# Designing a minibinder against a Paenibacillus protein

The target was a carboxymuconolactone decarboxylase family protein from an unclassified Paenibacillus.

Target sequence: METRFIMGKVFPKGYAAVGNLYKVATESSIEMTLQELMYIRASQINKCAFCIDGHTKKARAYGETEQRIYALSAWEDSNLFTEKEKAALALTESITLINKEQLPDSVYREVEKHFSQEEIAELIMAAIMINTFNRVAIATRLIP

Starting binder: VTERQFDRLEALAKKYRKEKKKIYKKALKKGYSAKKTDKLFKKLAKKYEKKMKKVFKEDDDGDDGDEEDLEGYIKAILYMYDFR

Predicted starting complex, target first:
Amino acid sequence: METRFIMGKVFPKGYAAVGNLYKVATESSIEMTLQELMYIRASQINKCAFCIDGHTKKARAYGETEQRIYALSAWEDSNLFTEKEKAALALTESITLINKEQLPDSVYREVEKHFSQEEIAELIMAAIMINTFNRVAIATRLIP
Amino acid sequence: VTERQFDRLEALAKKYRKEKKKIYKKALKKGYSAKKTDKLFKKLAKKYEKKMKKVFKEDDDGDDGDEEDLEGYIKAILYMYDFR
């Protein structure tokens, strides 16, 4: 399997737009360890190997354990994640699988228990950001 | 972005990746907190963002567009090479 083309060469302005979304997400108030969990989970759902490779390595660089990464696909059935982390992960899954149930009130209310409205906006945009990079990587067949 | 500019950015991105891996290995060996590690990664990213901005300022090919477009493009380039 070979890469189709490099977005940054063929369409720099479009690539820059995705980069700005990434810049905003990483400069948010959400701690990087939580952001990386969200990024790995969305990438697993979208089956983006390129993003899984990059974000699992980044998570490890921030001190994330292999056991939490291994269990991430089953985060709901685990005590390895805090209730705050689980709320963010549920939000991430709803945003990624938007066509299944949109964003249910039950998921949103759980997020409200742990995050301010501004933080919720940041979580939503971070989830959108990773889904955007997943799509660019998959569509152009970026390979780890 | 010209092909020459992209080749220079790619070379810089590969150097960034190597330096970031060295920081990561040191952070593991010395037990740095996530906060300290993040600060070091952000400092490294700023260093290479400046170097990459110079690629566009040193060429004769005219206007680079606005600052926001350039920053986004550079950020996306760095994302692609993070830990690759």

All structures and binding outcomes here were predicted by computer, and none was measured in an experiment.

## Helix 3 and the tip of helix 2

With the binder change A76Y, the predicted affinity stayed about where it was. In helix 3, A76 had rested on target Y15 and made a backbone hydrogen bond to it. The tyrosine also reached target V18, G19 and F133, but that hydrogen bond went, as did the salt bridge from binder R84 to target D53. Gains and losses may have cancelled, and the starting design remained the running best.

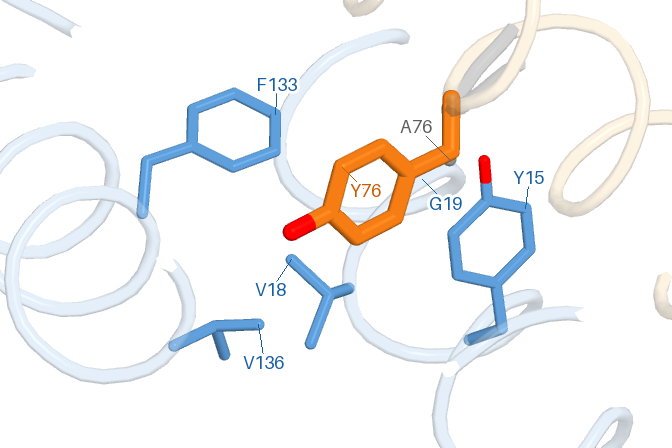
A76Y beside target Y15, V18, G19 and F133, with the old side chain gray, the new one orange and target residues blue. Each close-up shows one of several predicted models, with close polar atoms joined by dashes; only those that persist from model to model count as bonds in the text.

For the mutant combining E68L, D69Y, D82E and R84K, the prediction was essentially no change. Binder L68 kept the backbone hydrogen bond to target N20, and Y69 lay against target P12, K13 and A16. E82 preserved the salt bridge to target K58, whereas K84 lost the one to target D53. The set was not kept.

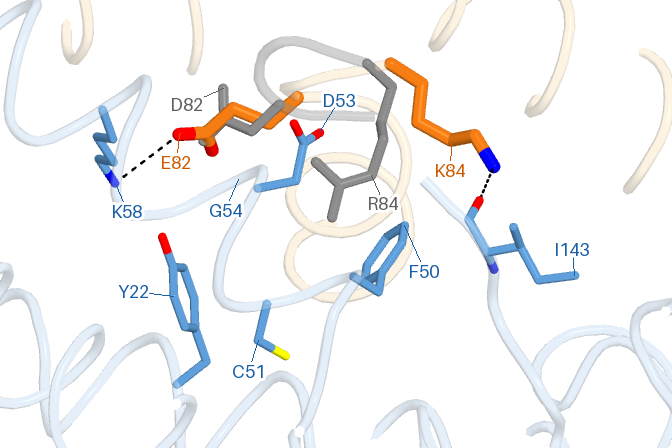
R84K and D82E near target F50, D53 and K58.

A34H gave a worse binder in the prediction. In helix 2, the alanine had sat against target Y62. Histidine kept that contact and added target G63, while binder R84 lost its salt bridge. A bulkier, more polar group may fit poorly here, though the contacts gave no clear cause.

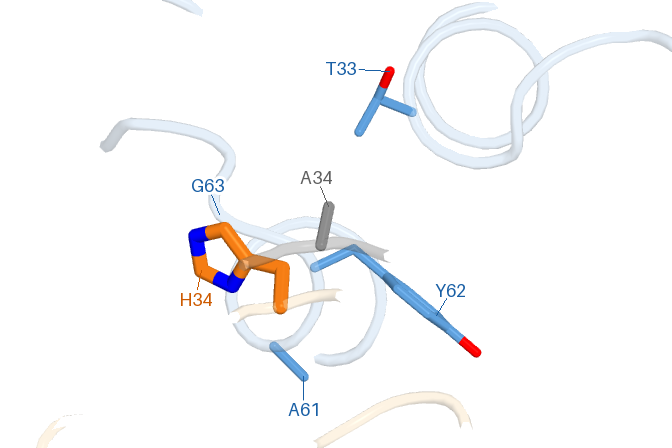
A34H near target A61, Y62 and G63.

## Binder position 77, beside target Y15

With I77E in place, predicted binding fell. The helix 3 isoleucine had only grazed target Y15, and the glutamate made fuller contact with it. Placing a charge where a hydrophobic side chain had been probably cost more than that contact returned.

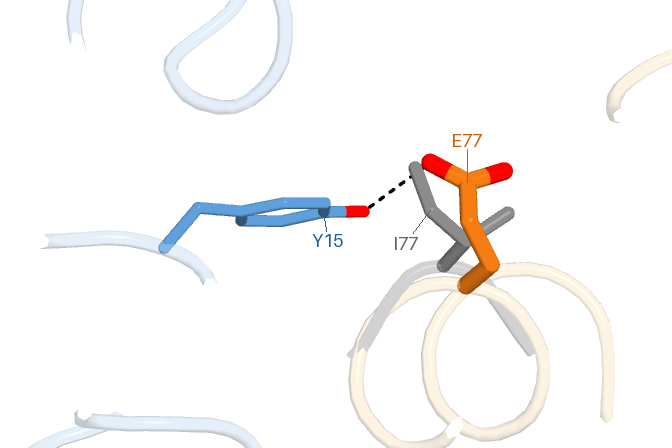
I77E beside target Y15.

As modelled, I77N made the binder far inferior to the running best. Asparagine also just brushed target Y15, but contacts shifted elsewhere: binder V1 left target P12, binder Y24 left target R60, and binder F83 gained target F50, G54 and H55. Since both polar replacements fared badly, isoleucine may help hold helix 3 in position. It was retained.

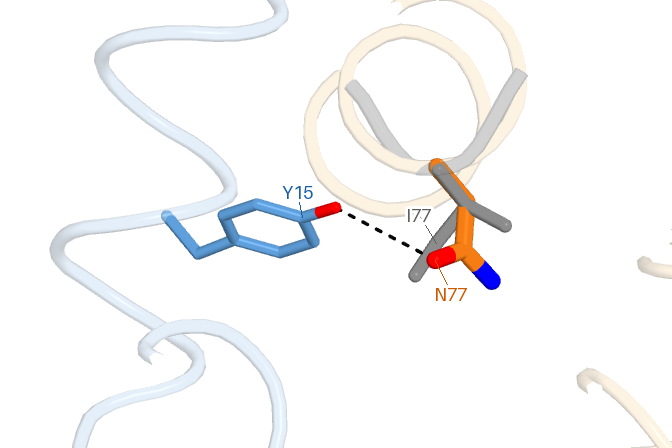
I77N beside target Y15.

## The loop before helix 3 and the C-terminal end

With G65L, the predicted affinity rose. The loop glycine had made no lasting contact, whereas leucine settled against target P12 and K13. A proline ring and the hydrocarbon stem of a lysine offer a nonpolar surface, which plausibly explains the gain. It came despite the loss of binder R84's salt bridge, and this mutant became the running best.

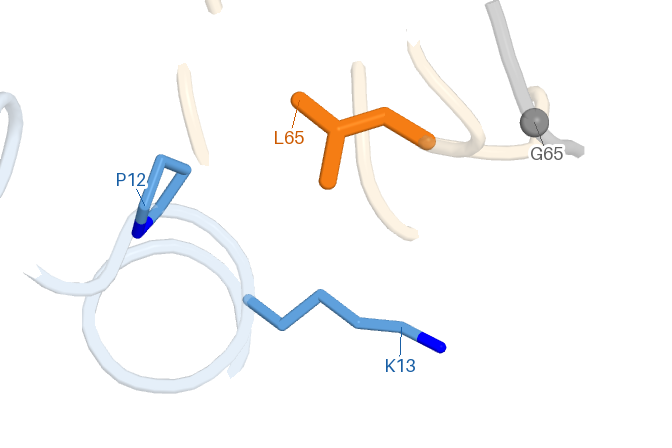
G65L beside target P12 and K13.

The computed verdict on F6R, K42G, E71A and F83G together was a large loss. Binder F83 had lain across target K57, K58 and A61, and glycine left that patch almost bare. Binder R6 kept target K9 but lost I6, while positions 42 and 71 had made only faint contacts. Removing aromatic rings and putting flexible glycines into helices could both have hurt, and the effects could not be separated.

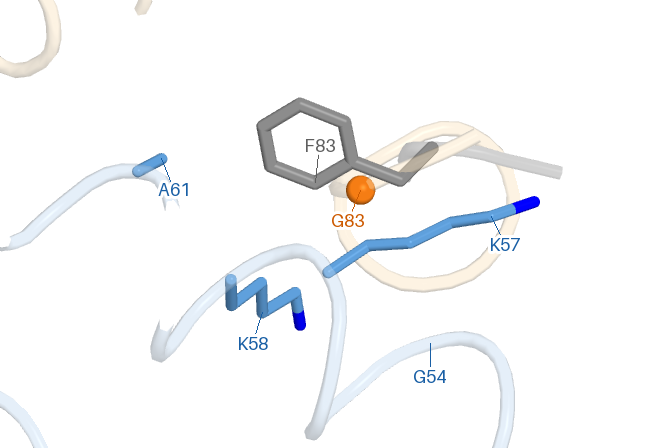
F83G near target G54, K57, K58 and A61.

R84Y yielded a binder predicted to be worse. The terminal arginine had leaned on target F50, but tyrosine only skimmed target K57, and binder M80 lost touch with target I6. The rigid ring apparently could not follow the arginine's path, so R84 stayed.

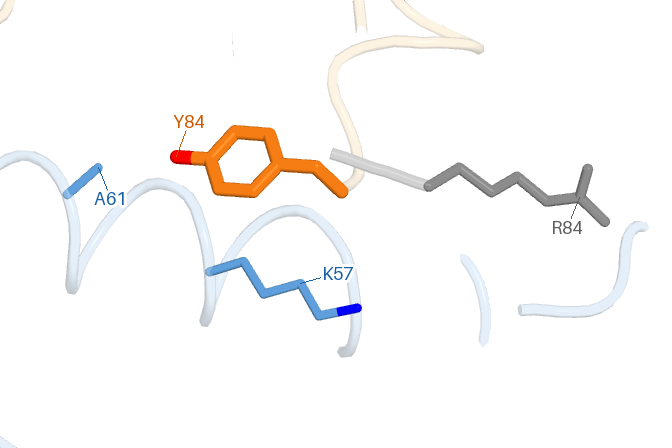
R84Y near target K57 and A61, with the old binder laid onto the new pose.

## Around target Y15, F50 and Y62

With Y24R, L28I, D38L and M80F in place, predicted binding rose. Binder M80 had touched only target I6, whereas phenylalanine nestled among target Y15, F50, F133, V136 and L142, a hydrophobic pocket well suited to an aromatic ring. Binder L38 gave up the aspartate's hydrogen bond to target Y62 but lay against both that ring and target M32.

In helix 1, I28 gained target R60, while R24 kept target A61 and came close to the like charge of target K57. Binder T37 also gained a hydrogen bond to the backbone of target A61. Pocket filling is an attractive explanation, but no change was tested alone. All four were carried into the new running best.

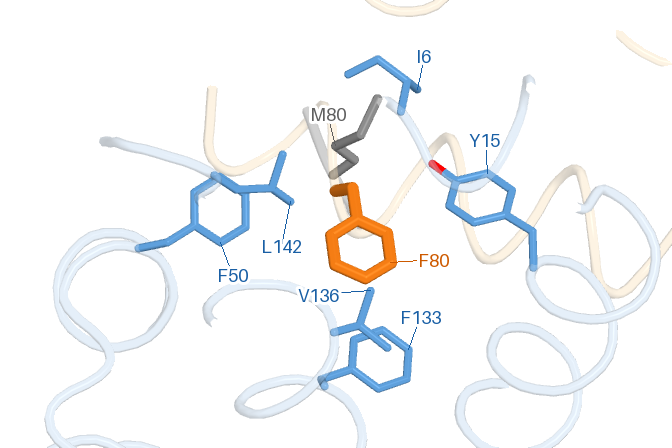
M80F among target I6, Y15, F50, F133, V136 and L142.

In predicted binding, L38P, E68Q, Y73Q and Y79L left the mutant far below the running best, and its pose shifted. Binder Y73 had bonded to the backbone of target G8 and covered target P12, Y15 and A16; glutamine retained only P12. Leucine at 79 stayed near target Y22 and F133 but could not make the tyrosine's hydrogen bond to target H55. Binder Q68 lost target N20, and P38, though it kept its contacts, may have strained helix 2. Any of these could have contributed.

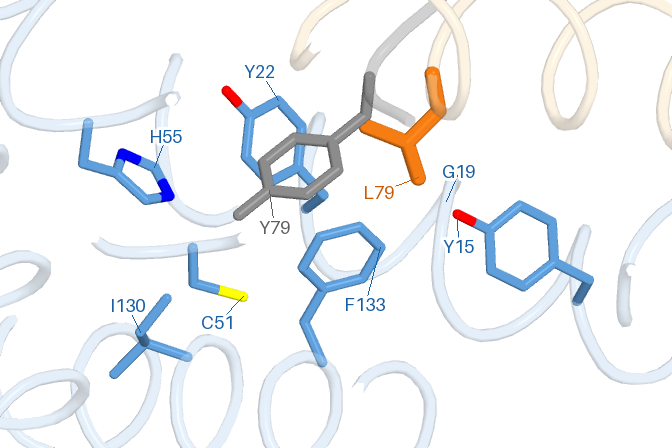
Y79L near target Y15, Y22, H55 and F133.

With I28L, A34F, A76M and F83T, the modelled affinity fell sharply. Binder F83 had by now spread over target F50, C51, G54, H55 and K58, of which the small threonine reached only G54. Binder L28 lost target R60, F34 stayed on target Y62, and M76 extended much as tyrosine had. Uncovering the patch under position 83 probably contributed, though that change was not isolated.

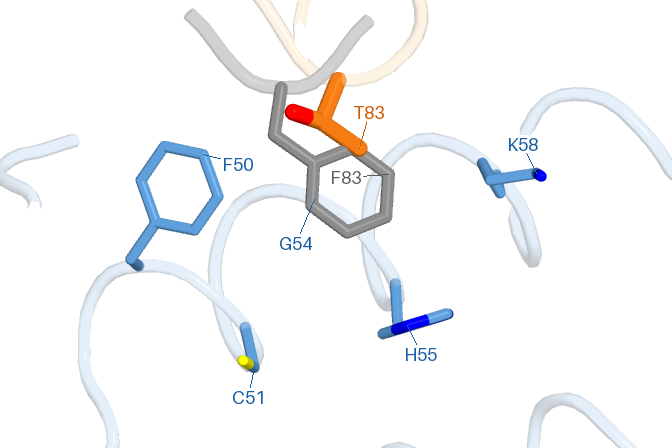
F83T near target F50, C51, G54, H55 and K58.

## Helix 3 along target G19, N20 and K23

The binding prediction for K75L was about unchanged. Leucine touched target G19 and K23 just as lysine had, suggesting that the hydrocarbon part of the side chain mattered more than its charge. The running best kept K75.

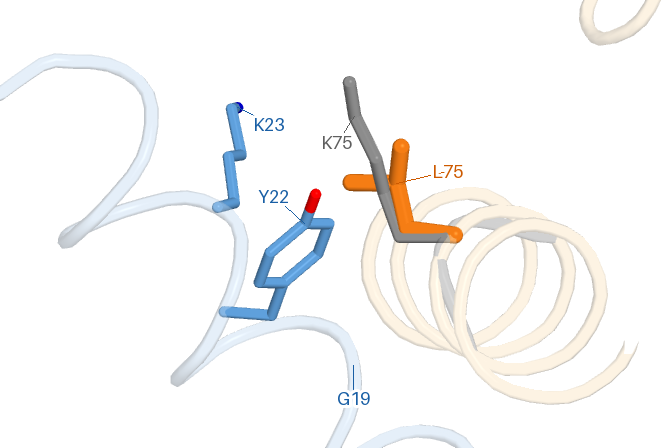
K75L near target G19, Y22 and K23.

G72Q made for a weaker predicted binder. The glycine's backbone had hydrogen-bonded to target N20. Glutamine instead pressed on target A16 and N20, while binder E68 lost its hydrogen bond to that asparagine and binder E71 lost its salt bridge to target K23. The helices seem to approach too closely here to accommodate a long side chain.

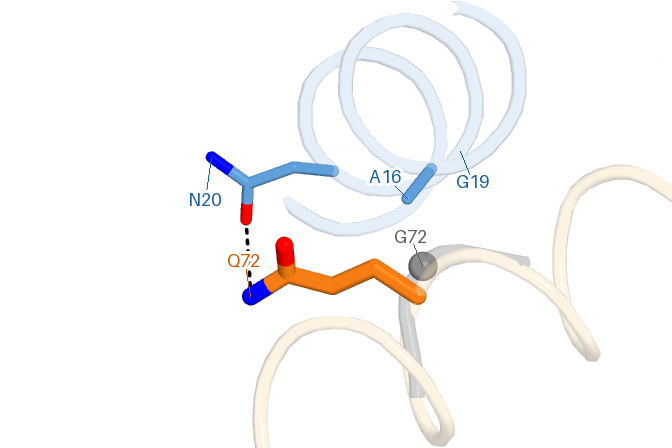
G72Q near target A16, G19 and N20.

## Helix 1 and the flanks of the interface

With I28M, E68D, D69S and F83L in place, computed binding dropped. Binder M28 and D68 preserved their predecessors' contacts, and S69 remained peripheral. Leucine covered most of the F83 patch but missed target K58; binder A27 also left target A61, and binder I77 left target Y15. These modest differences did not single out a cause.

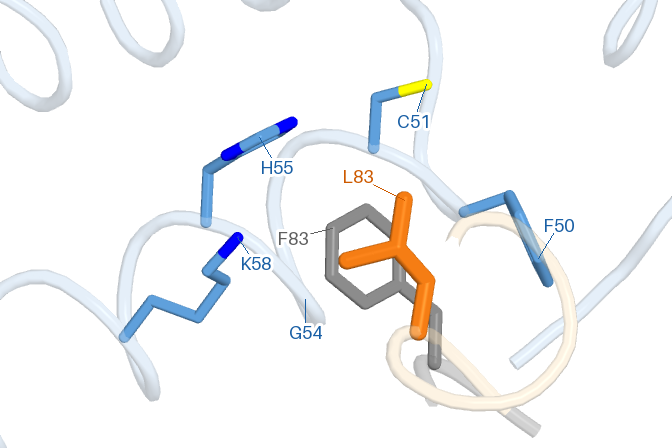
F83L near target F50, C51, G54, H55 and K58.

K22Q put the binder roughly on par with the running best in predicted binding. Neither side chain at this helix 1 position made lasting contact with the target, so the neutral result was unsurprising. The change was not adopted.

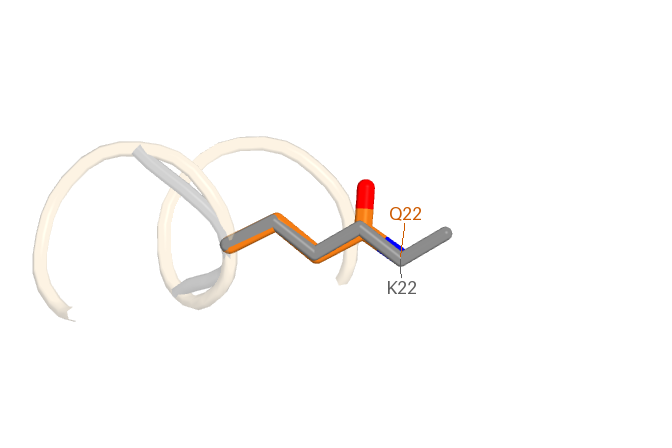
K22Q, with no target residue close enough to be drawn.

With K20A, R24Y, T37V and L65E, the predicted affinity fell. Binder A20 and Y24 removed positive charges near target K58 and K57, which might have been expected to help. However, V37 lacked the hydroxyl that had bonded to the backbone of target A61, and E65 abandoned target P12 and K13. Binder F83 also slipped off target F50, C51 and H55. The earlier G65L result makes the lost leucine a likely contributor.

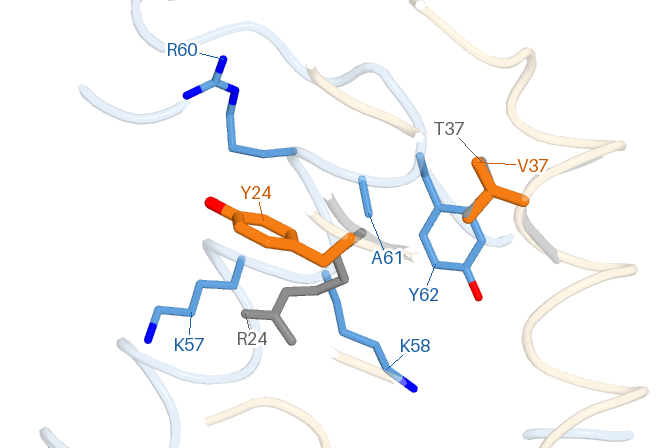
R24Y and T37V near target K57, K58, R60, A61 and Y62.

For F6W, G72L, Y73W and K75I together, the predicted outcome was a loss. Binder W73 reproduced the tyrosine's contacts, W6 lost target G8, and I75 exchanged target G19 for Y22. With leucine at 72, the links from binder positions 68, 71 and 72 to target N20 and K23 lost their polar bonds, as they had with G72Q. Crowding at 72 was therefore a plausible cause, though not an isolated one.

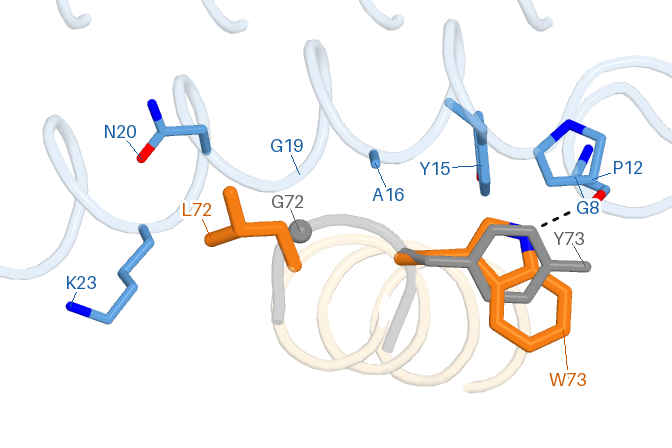
Y73W and G72L near target G8, P12, Y15, A16 and N20.

## The interface as a whole

The best design carried Y24R, L28I, D38L, G65L and M80F. It was predicted to bind far better than the starting design, with a confidently modelled interface.

Final binder: VTERQFDRLEALAKKYRKEKKKIRKKAIKKGYSAKKTLKLFKKLAKKYEKKMKKVFKEDDDGDDLDEEDLEGYIKAILYFYDFR

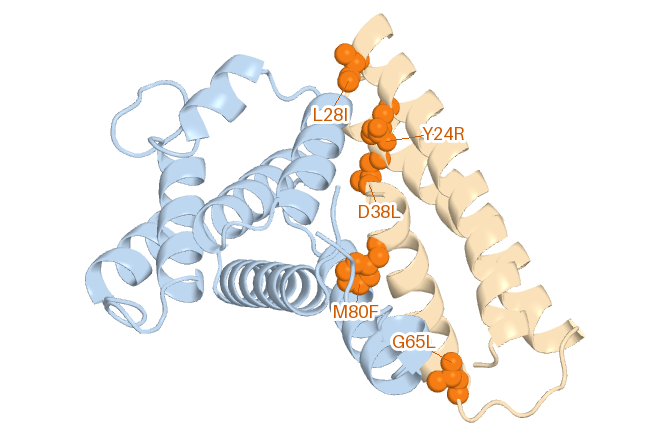
The final complex, with the target pale blue, the binder pale orange and side chains that differ from the start as orange spheres.

The predictions favored an interface carried by aromatic residues on binder helix 3: Y73 by target G8 and P12, Y79 bonded to target H55, F80 in the pocket around target F133, and F83 over target G54. Hydrophobic L38 against target M32 and Y62, and the T37 hydroxyl by target A61, supported one flank. Evidence for all of these came from contacts and combined changes.

Single changes gave firmer guidance. In the binder, the predictions favored leucine at 65 against target P12 and K13, glycine at 72 facing target N20, hydrophobic isoleucine at 77, alanine over histidine at 34, and arginine over tyrosine at 84. Positions 22, 75 and 76 tolerated the single changes tried. They argued against bulk at 72, polar residues at 77 and, less directly, shrinking the aromatic side chains of helix 3.